# A nanobody against an MxaD family protein

The binder covers a patch of an MxaD family protein from Gammaproteobacteria, where loops bearing a phenylalanine and aspartates lie beside a helix of mixed charged and hydrophobic residues. Every structure and binding effect described here is computed rather than measured.

Target sequence: MKKIRIEKQIKCSADSLWELFADVTRSDWVPFANEIVLENNVRTFKMDGVGEIKEKIIEKDQANKSLTYSVIKSPAPLNHHLAKVTVLEDNNFSKLVWTSEVEPDEFEKLISDGMKSSIEMIKKILE

Starting nanobody: QVQLQESGGGLVQAGGSLRLSCAASGSDIRSDNVGWYRQAPGKQRELVAAIVLDGMLIYANSVKGRFTISRDNAANTVYLQMNSLKPEDTAVYYCNVEVVKKRDGKRRYWGQGTQVTVSS

Co-folded model of the target and the binder:
Amino acid sequence: MKKIRIEKQIKCSADSLWELFADVTRSDWVPFANEIVLENNVRTFKMDGVGEIKEKIIEKDQANKSLTYSVIKSPAPLNHHLAKVTVLEDNNFSKLVWTSEVEPDEFEKLISDGMKSSIEMIKKILE
Amino acid sequence: QVQLQESGGGLVQAGGSLRLSCAASGSDIRSDNVGWYRQAPGKQRELVAAIVLDGMLIYANSVKGRFTISRDNAANTVYLQMNSLKPEDTAVYYCNVEVVKKRDGKRRYWGQGTQVTVSS
């Protein structure tokens, strides 16, 4: 198992950053992803050239601005994935804390690169 | 609104090189996600290489070290330099631009494709 932790300041309010994540079907910030459909706390989307991905929404904590989710189906044969987004206030801006656990270890770079690409998109949309 | 025109495809022997171009018109693509996809007969379309916004480069494992994506913002053009070509690189190559605007959502634009044929 590999653990990933990314912390980044986003130059927007914590409420704006949280709103982006709390809307679990919002896909504009995910590069190359198509529309996201939510059914029974599972969001499903396709990524061009990759295939279908299903993610279970495990917990959405509005008070603490955190979202916990897991990839349960993907073209990459993951044995385990668990991710958490936490939005913190950082003066007039916000701090994104994004963690993932991934198995097998060989998929660490794939997951980490996707998270970093999404952060750049988030900054373009919100800053 | 964005029109994409690929060029530079053709027939080349294995081990050779080609440079694909994708000229964009109708809109400036400088701050957009750009990519090259390919589709071989009987296969699904696959991402080959992409630039996320201004910086992050993504390559399919099958082309890493051989292909290079780049963008010339002054020419509003995306390139794919393909070196050490193999017969399995034979496909129609498509240019893609993914435009994201605040509140407007995400739009995708495709070119009509250019054929690359690599002979053994």

Numbering is sequential along each chain, not by an antibody scheme. Each variant makes its swaps in the working design, the best binder so far. CDR1, CDR2 and CDR3 are the nanobody's binding loops.

## Around the target's Phe32

Problem: What happens on changing glutamate 98 to serine in CDR3?

Solution: Computed binding goes down sharply. Binder Glu98 lies against target Phe32 and hydrogen-bonds to its backbone. Serine is probably too short to do so, and the variant has no reliable bound position.

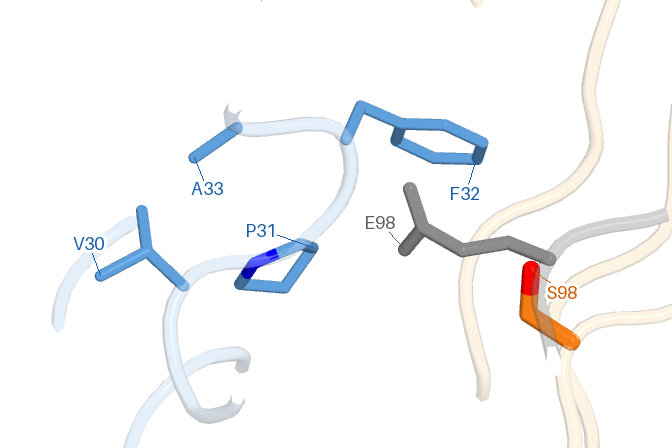
Glutamate 98 to serine near target Phe32, with the old side chain gray, the new one orange and target residues blue. Throughout, dashed lines are the polar contacts of just the one model drawn; only those that persist from model to model count as bonds in the text.

Problem: What about glutamate 98 to aspartate, valine 100 to tyrosine and lysine 106 to serine?

Solution: The calculation strongly disfavors them and cannot place the binder confidently. Besides shortening Glu98, these CDR3 swaps replace a valine resting on target Met121 and Ile125 and a lysine bonded to the target's loop backbone. Any could be responsible.

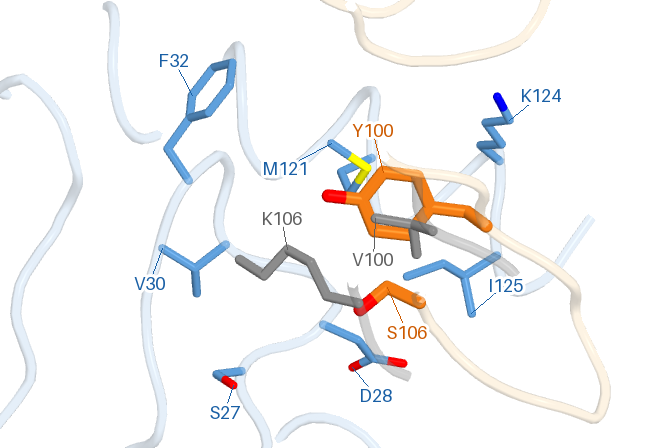
Valine 100 to tyrosine and lysine 106 to serine, with target Asp28, Met121 and Ile125.

Problem: How do alanine 50 to isoleucine, leucine 53 to aspartate and asparagine 96 to glutamate fare?

Solution: They underperform badly in silico, giving no dependable complex. Binder Ala50 meets target Phe32, which binder Asn96 grazes, while binder Leu53 covers target Glu120, Met121 and Lys124. Crowding or misplaced negative charge may be the cause.

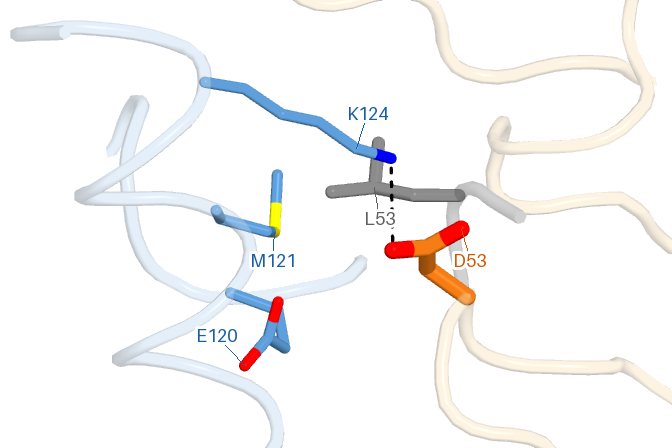
Leucine 53 to aspartate beside target Glu120, Met121 and Lys124.

Problem: What does asparagine 33 to aspartate do in CDR1?

Solution: It is expected to reduce affinity greatly. Binder Asn33 rests on target Phe32, and the variant finds no convincing placement. Aspartate is similar in shape, so charge beside the aromatic ring is the likely trouble.

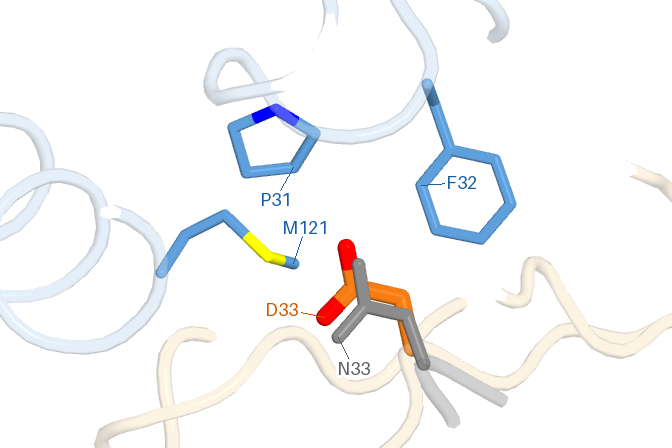
Asparagine 33 to aspartate near target Pro31 and Phe32.

## Where the target's loop meets its helix

Problem: What follows from lysine 106 to histidine?

Solution: Computed binding falls steeply, leaving the complex uncertain. Binder Lys106 lies along target Asp28 and hydrogen-bonds to the backbone of Ser27, Val30 and Ala33. A shorter, mostly neutral ring probably cannot replace an ammonium group among backbone carbonyls.

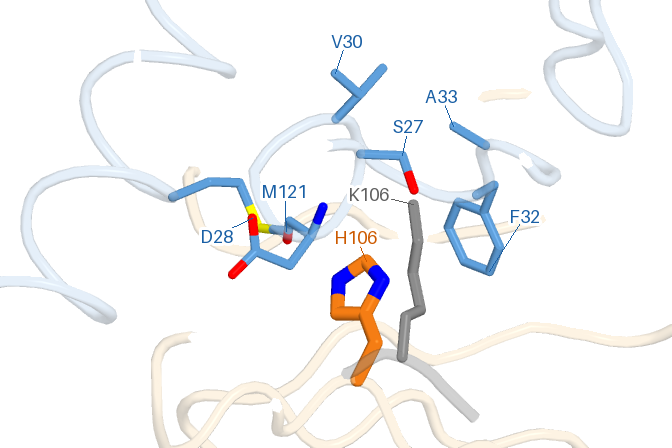
Lysine 106 to histidine among target Ser27, Val30 and Ala33.

Problem: And asparagine 33 to histidine, methionine 56 to valine and lysine 106 to arginine?

Solution: This variant is heavily disfavored by the calculation. The original side chains meet target Phe32, Ser117 and the loop backbone, respectively. With no trustworthy new structure, their roles cannot be separated.

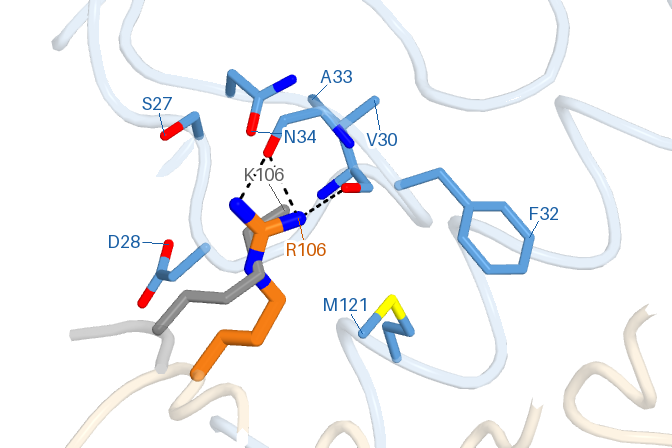
Lysine 106 to arginine near target Asp28, Val30 and Ala33.

Problem: What is the effect of valine 52 to alanine in CDR2?

Solution: Computed binding goes up sharply, and this becomes the working design. Valine presses on target Pro31 and Ser117, whereas alanine only brushes Phe32 and Ser117. Binder Asp54 gains a hydrogen bond to target Ser117's backbone, and target Asp48 gains a hydrogen bond from framework Tyr37 and packing from framework Leu47. Although binder Lys106 loses its bond to target Ser27, the smaller side chain seems to let the nanobody settle better.

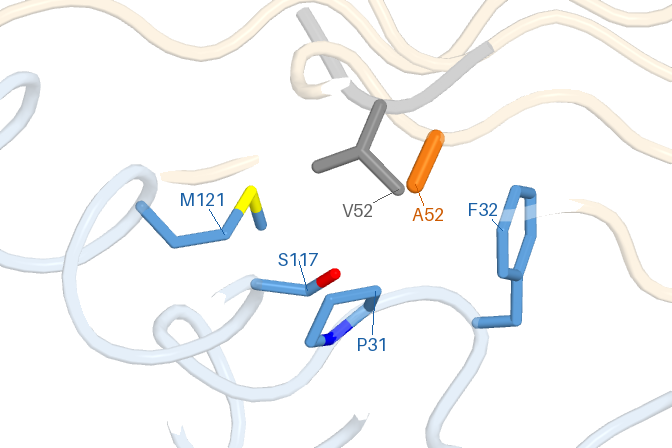
Valine 52 to alanine beside target Pro31, Phe32 and Ser117.

Problem: What comes of asparagine 33 to tyrosine, glycine 105 to proline and lysine 106 to methionine?

Solution: They are expected to reduce affinity severely, and no reliable complex emerges. Methionine cannot make lysine's hydrogen bonds to target Val30 and Ala33. Tyrosine's bulk at target Phe32 or proline's rigidity near Asp28 may also hurt.

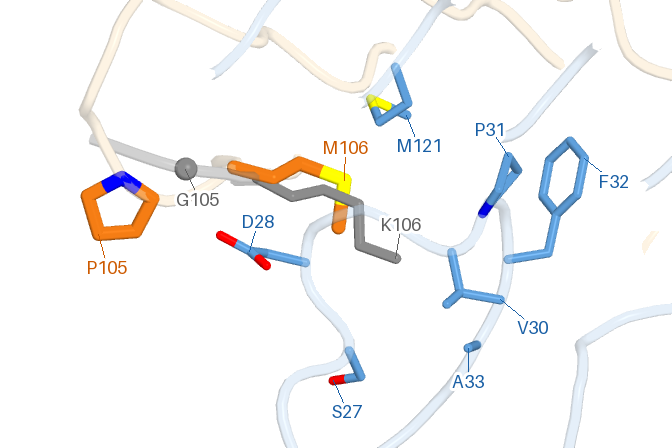
Lysine 106 to methionine and glycine 105 to proline, with target Asp28, Val30 and Ala33.

## The end of the target's helix

Problem: How do serine 31 to glycine, aspartate 32 to asparagine and arginine 103 to asparagine compare?

Solution: The calculation favors them, and all are carried forward. In CDR1, position 31 keeps its backbone bond to target Lys124, while position 32 trades a salt bridge with that lysine for a hydrogen bond. Binder Asn103 forms a backbone-to-backbone bond with target Ile125, which arginine only skims. That may help, though no swap is tested alone.

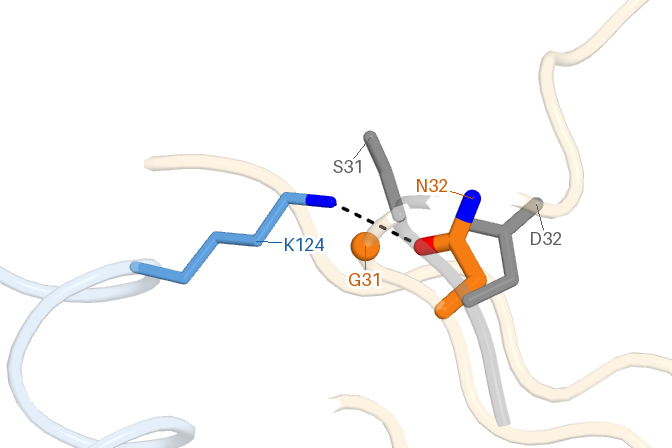
Serine 31 to glycine and aspartate 32 to asparagine beside target Lys124.

Problem: What about glycine 31 to aspartate, leucine 53 to glycine and tyrosine 59 to lysine?

Solution: Computed binding goes down. Position 31 keeps its bond, but glycine gives up leucine's packing on target Glu120 and Met121, and binder Val100 also leaves that methionine. Uncovering the helix plausibly costs more than losing tyrosine's faint touch on target Gly49.

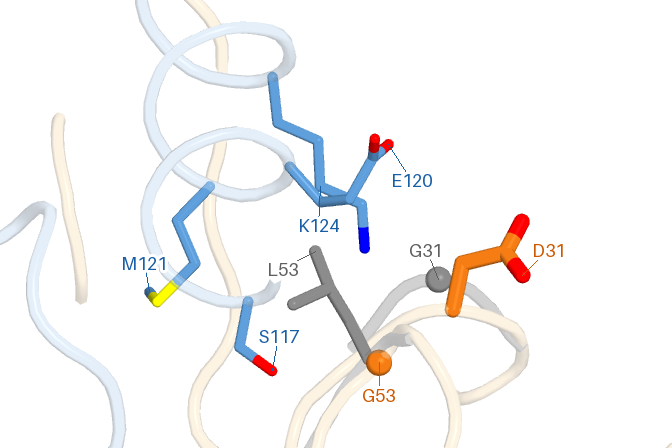
Leucine 53 to glycine and glycine 31 to aspartate, with target Glu120, Met121 and Lys124.

Problem: What happens with lysine 102 to serine, asparagine 103 to leucine and glycine 105 to serine?

Solution: The variant underperforms by a wide margin in silico. Binder positions 102 and 103 lose hydrogen bonds to the backbone of target Lys124, Ile125 and Glu127, and now merely graze Ile125. Binder Val100 and Lys106 also lose some helix packing, suggesting that CDR3 loosens.

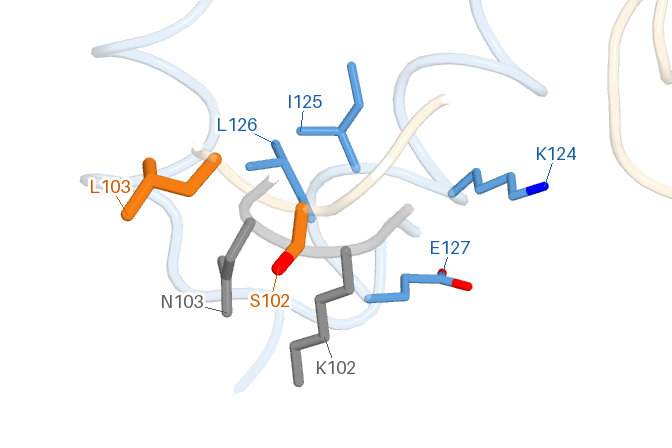
Lysine 102 to serine and asparagine 103 to leucine near target Lys124, Ile125 and Glu127.

## The edges near target Asp113 and Asp28

Problem: What do valine 34 to leucine, methionine 56 to leucine and glycine 105 to proline do?

Solution: Computed binding is about level, so the working design stays. Binder Leu56 keeps target Asp113 but not Ser117, and binder Leu34 still only skims target Phe32. New packing of binder Lys102 on target Ile125 may offset contacts lost at target Gly49 and Met121.

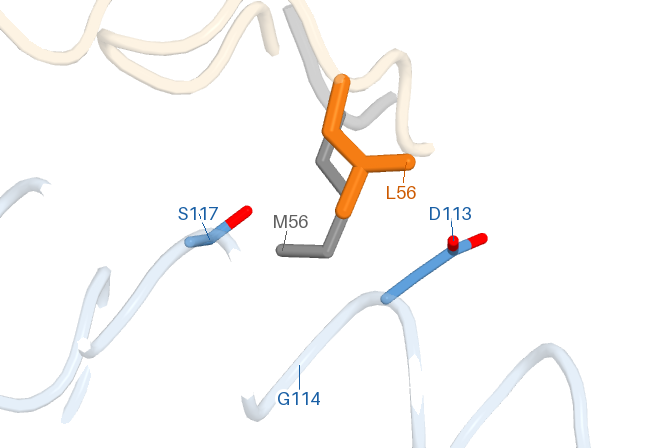
Methionine 56 to leucine beside target Asp113 and Ser117.

Problem: And valine 100 to isoleucine, lysine 101 to arginine and aspartate 104 to proline?

Solution: Predicted affinity hardly moves, and the swaps are not kept. Isoleucine covers the same helix residues as valine, and position 101 stays peripheral. CDR3 gains hydrogen bonds to target Arg26 and Asp28, but its Lys102 loses contacts with target Lys124 and Glu127, apparently an even trade.

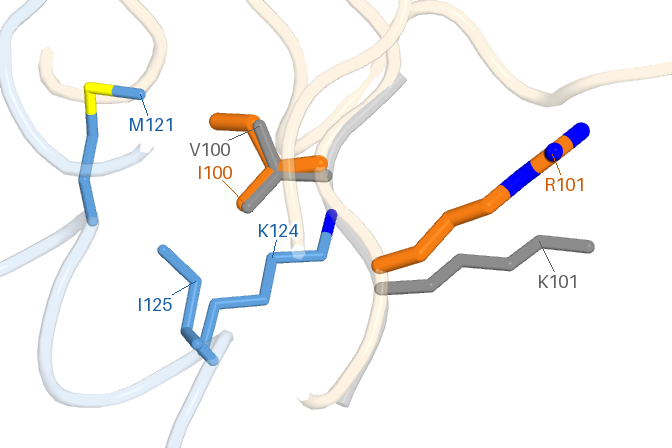
Valine 100 to isoleucine and lysine 101 to arginine, with target Met121, Lys124 and Ile125.

Problem: How do methionine 56 to leucine, lysine 101 to arginine and aspartate 104 to glutamate fare?

Solution: This variant outperforms the working design in silico and replaces it. Leucine rests on target Asp113, arginine grazes Lys124 and Ile125, and glutamate just reaches Asp28, while binder Ile58 loses target Gly49. These contacts do not explain the gain.

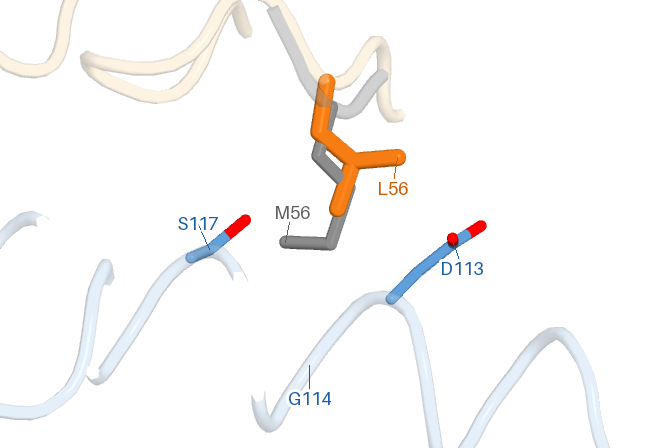
Methionine 56 to leucine near target Asp113, Gly114 and Ser117.

Problem: What follows from asparagine 32 to tyrosine, glutamate 104 to aspartate and lysine 106 to arginine?

Solution: They are expected to reduce affinity. Arginine preserves lysine's contacts, but tyrosine forfeits the hydrogen bond to target Lys124 and aspartate falls short of target Asp28. Those losses may outweigh new packing of binder Leu53 on target Lys124.

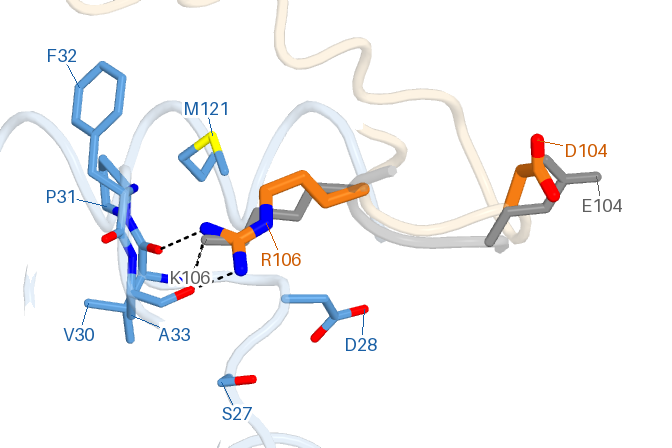
Lysine 106 to arginine and glutamate 104 to aspartate, with target Asp28, Val30 and Ala33.

## The target's Asp48 loop

Problem: What does isoleucine 58 to asparagine do in CDR2?

Solution: Computed binding is essentially unchanged, and isoleucine stays. Asparagine leaves target Phe32 and lightly touches Asp48 and Gly49. Binder Asn33 gains packing on target Pro31, perhaps compensating.

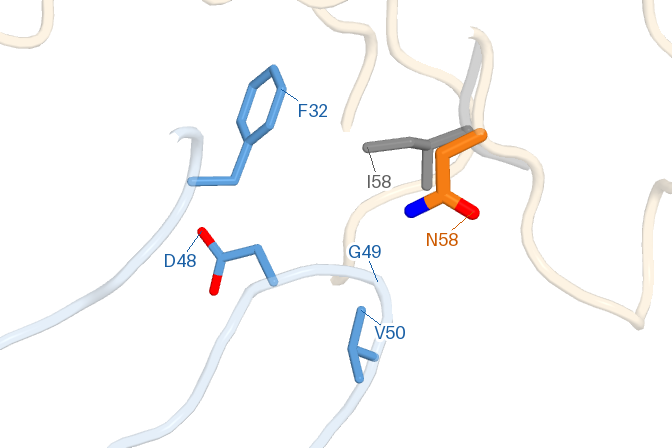
Isoleucine 58 to asparagine near target Phe32, Asp48 and Gly49.

Problem: What comes of alanine 50 to valine, aspartate 54 to lysine and arginine 108 to valine?

Solution: The calculation disfavors them. Binder position 50 still meets target Phe32, but position 54 loses its hydrogen bonds to target Ser117. Removing binder Arg108 breaks a hydrogen bond to target Asn34 and a salt bridge to target Asp48, which framework Tyr37 and Leu47 also release. A replacement bridge from binder Arg45 appears insufficient.

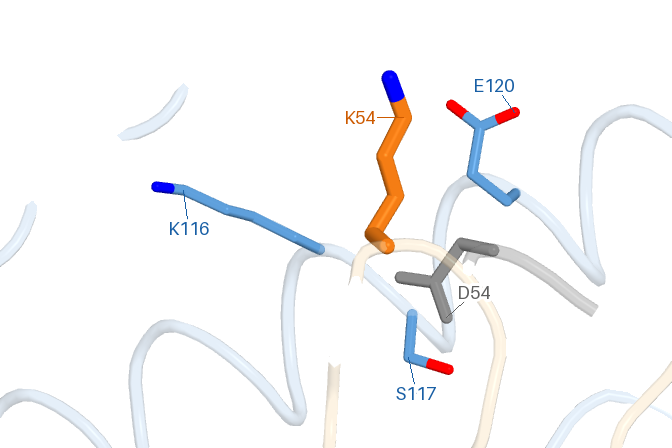
Aspartate 54 to lysine beside target Lys116, Ser117 and Glu120.

## The whole interface

The best design carries serine 31 to glycine, aspartate 32 to asparagine, valine 52 to alanine, methionine 56 to leucine, lysine 101 to arginine, arginine 103 to asparagine and aspartate 104 to glutamate. Its computed binding is far above that of the start, and its interface is confidently predicted.

Final sequence: QVQLQESGGGLVQAGGSLRLSCAASGSDIRGNNVGWYRQAPGKQRELVAAIALDGLLIYANSVKGRFTISRDNAANTVYLQMNSLKPEDTAVYYCNVEVVRKNEGKRRYWGQGTQVTVSS

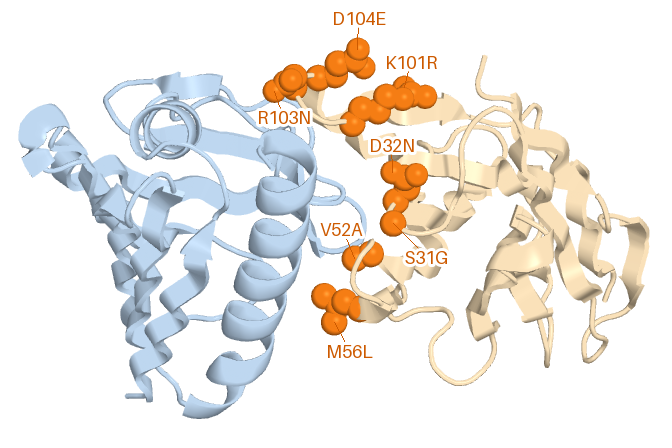
The final complex, with the target pale blue, the binder pale orange and side chains that differ from the start as orange spheres.

At the target's Phe32 loop, the predictions favor a binder with neutral Asn33, and with Glu98 and Lys106 long enough to hydrogen-bond to the backbone. They also favor a small side chain at position 52. Single swaps support each of these preferences.

Combined swaps suggest the rest. Along the target's helix, the predictions favor hydrophobic binder residues at 53 and 100, with hydrogen bonds from Asn32, Asp54, Lys102 and the backbone of Asn103. Target Asp48 appears well served by binder Tyr37, Leu47 and positively charged Arg108. Binder positions 56, 58 and 101 look more tolerant.

The predictions argue against negative charge at binder position 33, shortening 98 or 106, stripping the side chain from 53, and disturbing CDR3's hold on the end of the target's helix.